# Nanobody mutations against an Acetobacteraceae DUF6968 protein

The target was a DUF6968 domain-containing protein from Acetobacteraceae, possibly just one domain of it. The site was a mostly helical surface bordered by beta strands.

Target sequence: MDERADDVFATRTLEVDGVPCFHLRVFKPMPEDDGAYWRCRYVIEGPLTRHSGSQCGIDGMQALLHAIYILGVEAELSEENLTGRLSWDGQSKHFGFPPGDADPGRAEVIRLAQQSQSK

Starting nanobody (VHH): EVQLAESGGGLVEPGGSLRLSCAASGRSISDLIGGWGRQAPGKQRELVATILPSGKTYYVDSVKGRFTISRDNAKNTVYLQMNSLKPEDTAVYYCNAYDSSRDGPVPWSWGQGTQVTVSS

The two are predicted to dock like this:
């Protein structure tokens, strides 16, 4: 019984050691509080990463963009990626999510996570 | 837009402990990438701990094992538990969060800061 399969808006599958088993899903953004804001749910299911959550926005577009941003951060900082096993279409330089390279806060978080993993 | 207010700083002897709090308003803390940074006199601000929406945490090497970042979703608050404090931990501590506010071009928000002084 997976009603979320009918509500899934978009997916991405990344490879772990070449096996396509790291799944990211966003769900259709939905209005809440009579349209006062919107919520976009998301799910990450990988061998070492399991998380579901949501993001809010002023409209469906913003909620979706926020959810996609968080998915990108979570994939980048996943154990699968920090141990060098994550790829997208055979490459590991990026996973197709729109971060800003002009987002210095994101860059700092990534540096911190990489330092943690060097041990 | 998220608003952040730090508290819990103070003067402590080497080896002591402090717990910093960062109360968030405007957004649910469970949706945010939370963090703590610090700035010592004459140095650049450095991020020392972060917590993802998934709950994963990361620390700079100099505080790993001594500091713990956590959050309490019911109180909408992020914490930094600081143990085994050293004089080199003396700094103004700022909490931060990913700010996805519609009105802000900057995705990250910082609080006003709280002073931590470690001195005998």
């Amino acid at each position: 019984m997976d009603e979320r399969a009918d509500d899934v808006f978009a997916t991405r599958t990344l490879e772990v050691d070449g096996v396509p088993c790291f799944h990211l899903r966003v769900f259709k953004p939905m209005p809440e509080d009579d349209g006062a804001y919107w919520r976009c749910r998301y799910v990450i299911e990988g061998p070492l990463t399991r998380h579901s959550g949501s993001q809010c926005g002023i409209d469906g577009m913003q909620a979706l963009l926020h959810a996609i941003y968080i998915l990108g951060v979570e994939a980048e900082l996943s154990e699968e990626n920090l141990t060098g096993r994550l790829s997208w279409d055979g490459q590991s330089k990026h996973f197709g999510f729109p971060p800003g390279d002009a987002d210095p806060g994101r860059a700092e978080v990534i540096r911190l996570a990489q330092q943690s993993q060097s041990k | 837009e998220v608003q952040l207010a730090e508290s819990g700083g103070g003067l402590v002897e080497p080896g002591g402990s402090l717990r910093l709090s960062c109360a968030a308003s405007g957004r649910s803390i469970s949706d945010l990438i939370g963090g703590w940074g610090r700035q010592a006199p004459g140095k650049q601000r450095e991020l020392v701990a972060t917590i993802l929406p998934s709950g994963k945490t990361y620390y700079v090497d100099s505080v790993k094992g001594r500091f713990t970042i956590s959050r309490d979703n019911a109180k909408n608050t992020v914490y930094l538990q600081m143990n085994s404090l050293k004089p080199e931990d003396t700094a103004v501590y700022y909490c931060n969060a990913y700010d996805s506010s519609r009105d802000g071009p900057v995705p990250w928000s910082w609080g006003q800061g709280t002073q931590v002084t470690v001195s005998s």

Numbering is sequential along each chain, with no antibody scheme applied. All structures and binding effects here were predicted, not measured.

At the start, the nanobody's CDR1 touched target Q55, I70 and V73. CDR2 stretched from target H51 across E74 and L77 to S116, and CDR3 met target H66, Y69 and V109. Each variant was compared with its parent, the best design up to then. Mutations are always in the nanobody, and target residues are labelled as such.

## CDR3 and the helical face

The first variant, S100F with R102F, was predicted to bind worse. Both new rings packed on target Y69, and F102, replacing an arginine that only grazed target Q62, also reached L65. However, position 100 lost its packing and backbone hydrogen bond with target H66. Y98 took over W108's bond to target D103, and L47 lost its bond to target E108. The added packing apparently did not offset these changes.

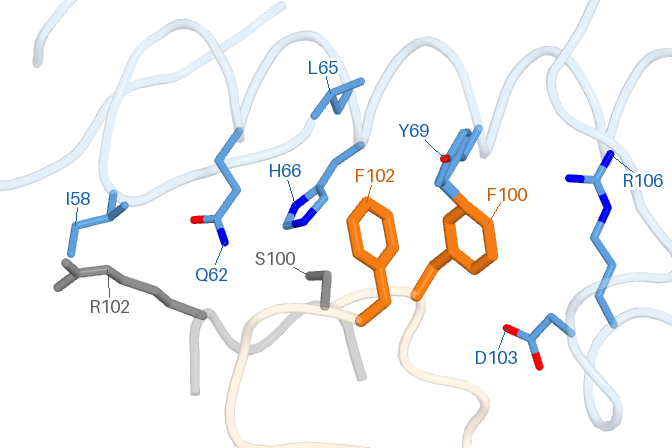
S100F and R102F near target L65, H66 and Y69, with old side chains gray, new ones orange and target residues blue. Throughout, dashed lines are the polar contacts of just the one model drawn; a bond that most other predictions lack is treated as absent in the text.

Combining I33L, L52Y and Y59S gave a large predicted loss, with no reliable binding pose. In the parent, I33 rested on target I70 and V73, L52 lay against target E74 and L77, and Y59 bonded to target S116 through its backbone. Tyrosine may have been too bulky at 52, though the mutations could not be separated.

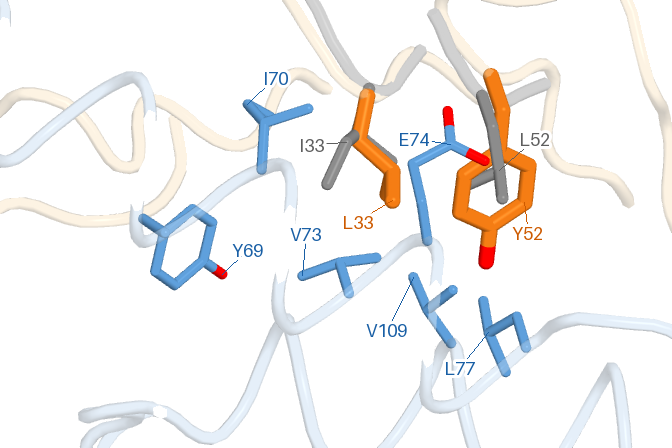
L52Y and I33L overlaid on the parent's pose, near target I70, V73, E74 and L77.

With S100E, R102S and W108E, predicted affinity decreased. E100 kept the contacts with target H66 and added Y69, while S102 made no lasting contact. The tryptophan had covered target G105 and V109 and bonded to D103, but its glutamate replacement held on to nothing. Y98 also left target Y69. Losing the broad indole surface was a likely cost.

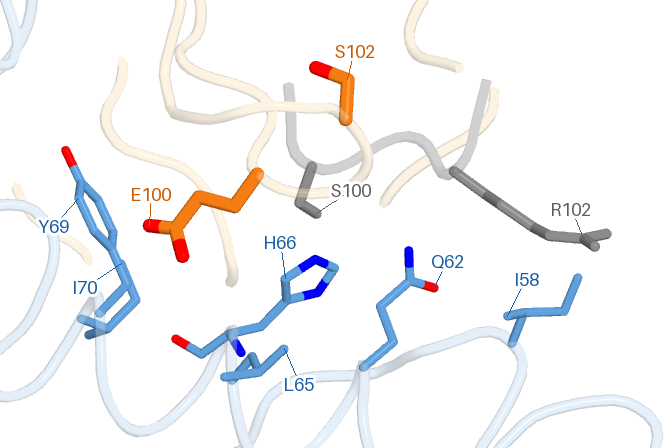
S100E and R102S beside target Q62, H66 and Y69.

The variant carrying I33E, S100E and R102S underperformed badly in silico, and its placement was uncertain. The last two mutations had been compatible with a pose in the previous variant, which cast suspicion on I33E. A carboxylate would be hard to bury against the nonpolar target I70 and V73.

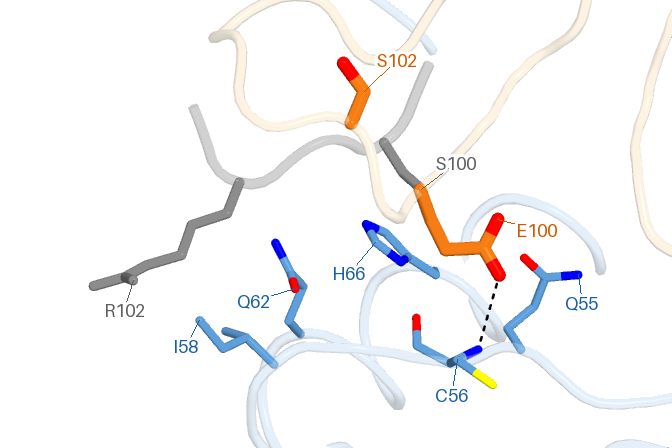
S100E and R102S with target Q55, Q62 and H66.

T50Q plus W108Q was predicted to bind far worse and yielded no dependable complex. T50 had packed on target V109 and L112, and W108 also lay on V109, so both mutations put polar amides against the same hydrophobic patch. Since the W108E variant had still docked, T50Q may have contributed substantially.

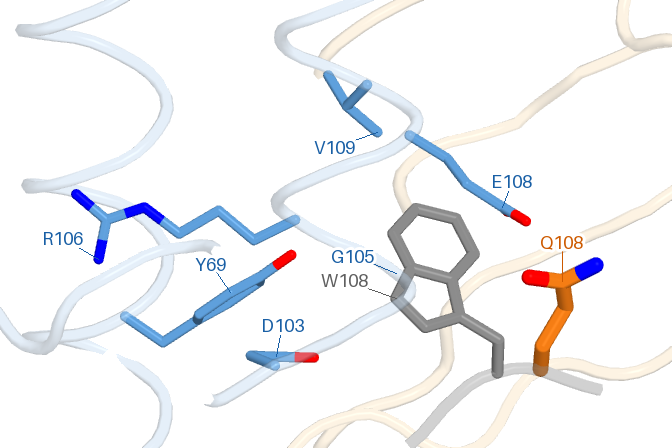
W108Q near target D103, G105 and V109.

## CDR2 from target H51 to S116

Predicted affinity fell sharply with L52F, P53D and S54H, and no convincing pose emerged. Beyond enlarging residue 52, this variant replaced a proline packed on target I70 with a charge. It also removed a serine that sat against target H51 and gripped E74 with both hydroxyl and backbone. Any of these could have disrupted the turn.

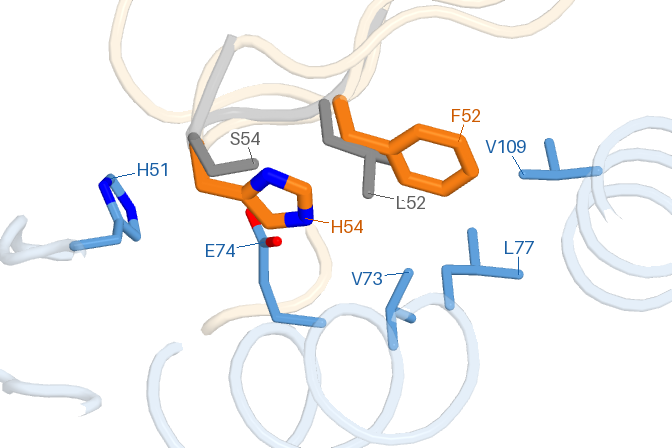
L52F and S54H superimposed on the parent's pose, near target H51, E74 and L77.

L52V with Y58F was predicted to bind better and became the parent. The smaller valine still reached target E74 and L77. Phenylalanine gave up tyrosine's hydrogen bond to the target L77 backbone, kept the packing on target L77, L112, A113 and S116, and added L82. A plain ring may have suited this leucine-rich pocket better, although valine could share the credit.

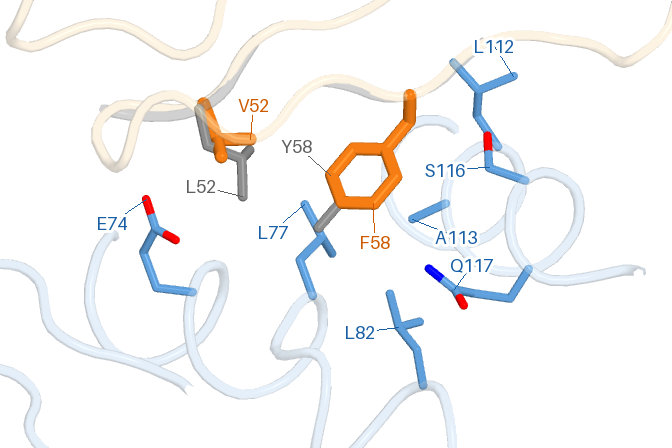
Y58F and L52V among target E74, L77, L82, L112 and A113.

The pairing of F58Y and S100N brought a predicted loss. Tyrosine regained its bond to the target L77 backbone but lost touch with S116. N100 exchanged serine's side-chain bond to target H66 for one to Q55. New hydrogen bonds need not pay off, since polar groups must shed water to form them.

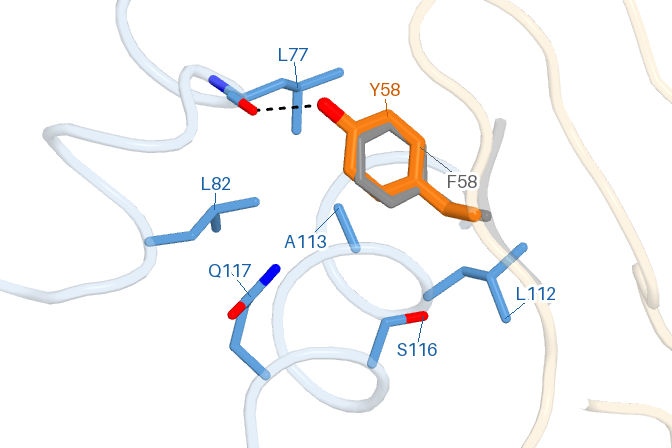
F58Y beside target L77, L82, L112 and S116.

## The strand edge and CDR2

Together, D31E, Y98S and P105S outperformed the parent in silico, and all were carried forward. D31 had offered only a backbone bond to target Q55. Glutamate, one methylene longer, kept it, packed on that glutamine, bonded to the target C56 backbone and formed a salt bridge with target R39. S98 lost most of tyrosine's contact with target Y69, and position 105 had no steady contact before or after. The extra reach at 31 was the likeliest explanation.

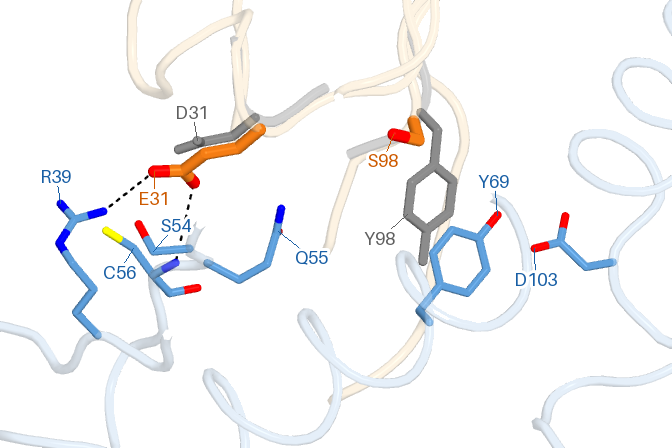
D31E and Y98S with target R39, Q55, C56 and Y69.

Reverting two positions, E31D and F58Y, decreased predicted affinity. Aspartate fell short of target R39 and retained only the backbone bond to Q55. Tyrosine bonded to the target L77 backbone and packed on the same residues as phenylalanine, so the contacts pointed mainly to position 31.

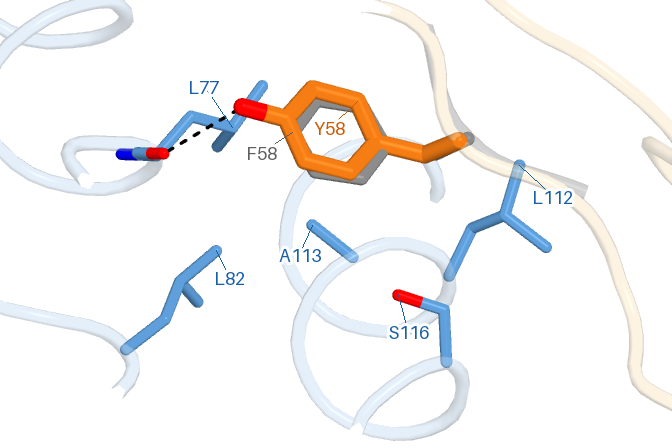
F58Y among target L77, L82, L112 and A113.

V52Y, S54T and R102E produced a large predicted loss, without a trustworthy pose. V52 had packed on target E74, right beside the bonds made by the nanobody's S54, and R102 had rested on target I58. Every variant with an aromatic at 52 had lost its pose, suggesting limited room, though the branched threonine or the charge reversal could also have mattered.

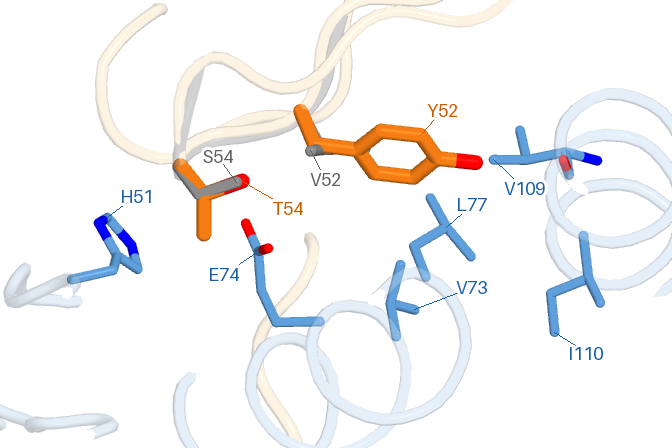
V52Y and S54T overlaid on the parent's pose, near target H51, E74 and L77.

For F58L with S101A, predicted affinity dropped steeply. The complex still formed, and A101 preserved the backbone bond to target Q62. Leucine kept target L77 and A113 but no longer reached L82 or L112. Elsewhere, R27 lost its bond to target Q55, E31 lost its bond to target C56, and T50 replaced I33 on target V109. Hydrophobicity alone seemed insufficient at 58, where a ring filled more of the pocket.

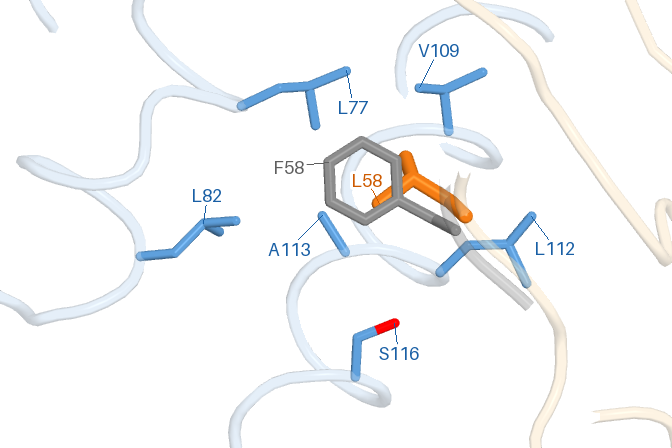
F58L with target L77, L82, L112 and A113.

A variant with T50D, F58N and S101G was predicted to bind much worse and could not be placed with confidence. T50 and F58 had both packed on target L112, and a carboxylate and an amide were probably poor partners for it. Glycine could in principle have kept the backbone bond to target Q62, but may have loosened CDR3.

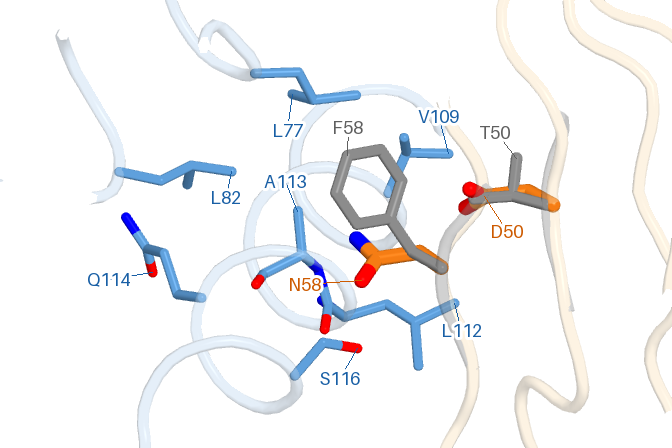
F58N and T50D superimposed on the parent's pose, near target L77, L82, V109 and L112.

## CDR3 and the rim of the site

S98L, S100F and S101Q delivered a predicted gain and formed the next parent. L98 packed on target G105, whereas serine had only brushed Y69. F100 traded a hydrogen bond to target H66 for packing across H66, Y69 and I70, and Q101 let go of target Q62. K56 and K64 gained packing on target S78 and S116, respectively, and W108 bonded to target E108, while E31 lost target C56 and T50 lost target L112.

In the first variant, F100 had reached only target Y69. Its wider contact here suggested that the ring's value depended on its neighbours, including residues 98 and 102.

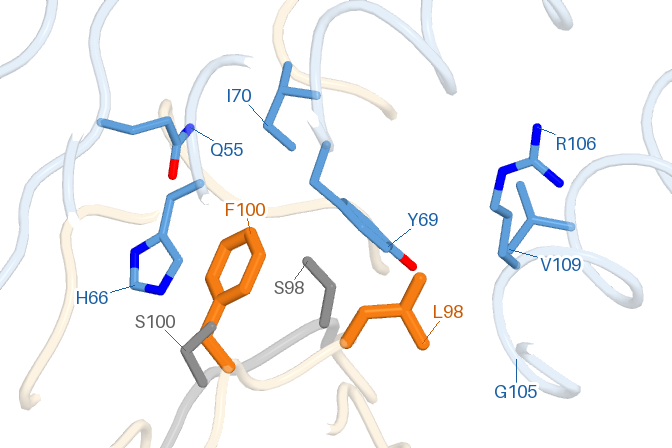
S100F and S98L near target H66, Y69, I70 and G105.

The combination of E31D, F58Y and F100E underperformed in silico. D31 lost the salt bridge to target R39, and E100 kept target H66 and Y69 but not I70. Y58 bonded to the target L77 backbone and touched S116 instead of L82. K56 also swung from target S78 and its salt bridge with E79 to target T49. The cost may have been spread over all these sites.

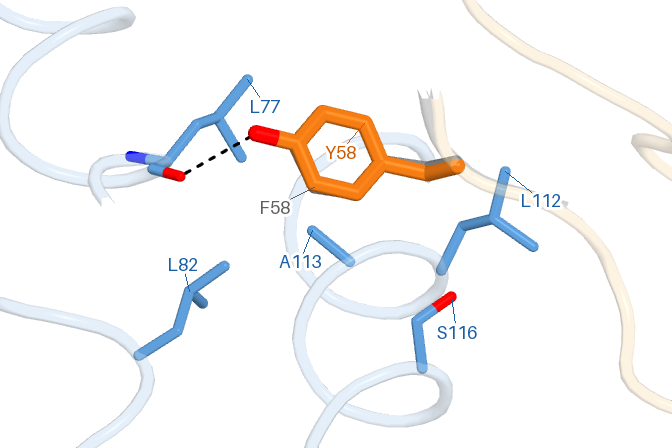
F58Y near target L77, L82, L112 and S116.

S54K, Y59D and W108D led to a large predicted loss and left the pose unresolved. Lysine might seem a match for target E74, but it was probably too long to replace serine's short-range bonds. Aspartate at 108 removed the ring from target G105 and V109 and put a like charge near target E108. Y59 had bonded to target S116 through its backbone, so its contacts said little about Y59D.

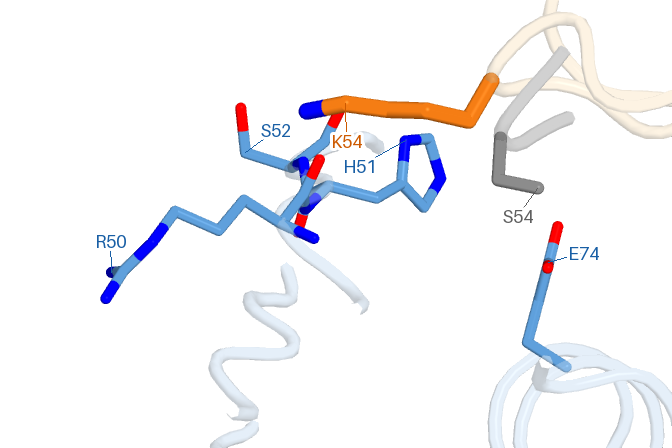
S54K overlaid on the parent's pose, near target R50, H51 and E74.

## The interface as a whole

The best design was the S98L, S100F and S101Q variant. Relative to the start it carried D31E, L52V, Y58F, Y98L, S100F, S101Q and P105S. It was predicted to bind far better than the starting nanobody, with a confidently modelled interface.

Final sequence: EVQLAESGGGLVEPGGSLRLSCAASGRSISELIGGWGRQAPGKQRELVATIVPSGKTFYVDSVKGRFTISRDNAKNTVYLQMNSLKPEDTAVYYCNALDFQRDGSVPWSWGQGTQVTVSS

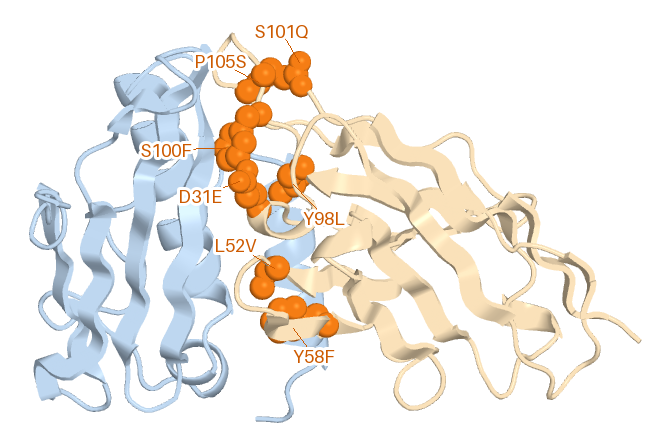
The final complex, with the target pale blue, the nanobody pale orange and side chains that differ from the start as orange spheres.

No mutation was tried alone, so these preferences are inferred. The predictions favored nonpolar coverage of the target's helices: F58 in the pocket of target L77, L82, L112 and A113, I33 on target I70 and V73, and L47, T50 and W108 around target V109. They also favored F100 across target H66, Y69 and I70 when accompanied by L98.

Around that core, they favored polar groups of the right length: glutamate at 31 to reach target R39, and serine at 54 to hold target E74, next to a compact valine at 52. Changes to avoid, on these predictions, were aromatics at 52, leucine or polar groups at 58, and charges or amides at the packing positions 33, 50, 53 and 108.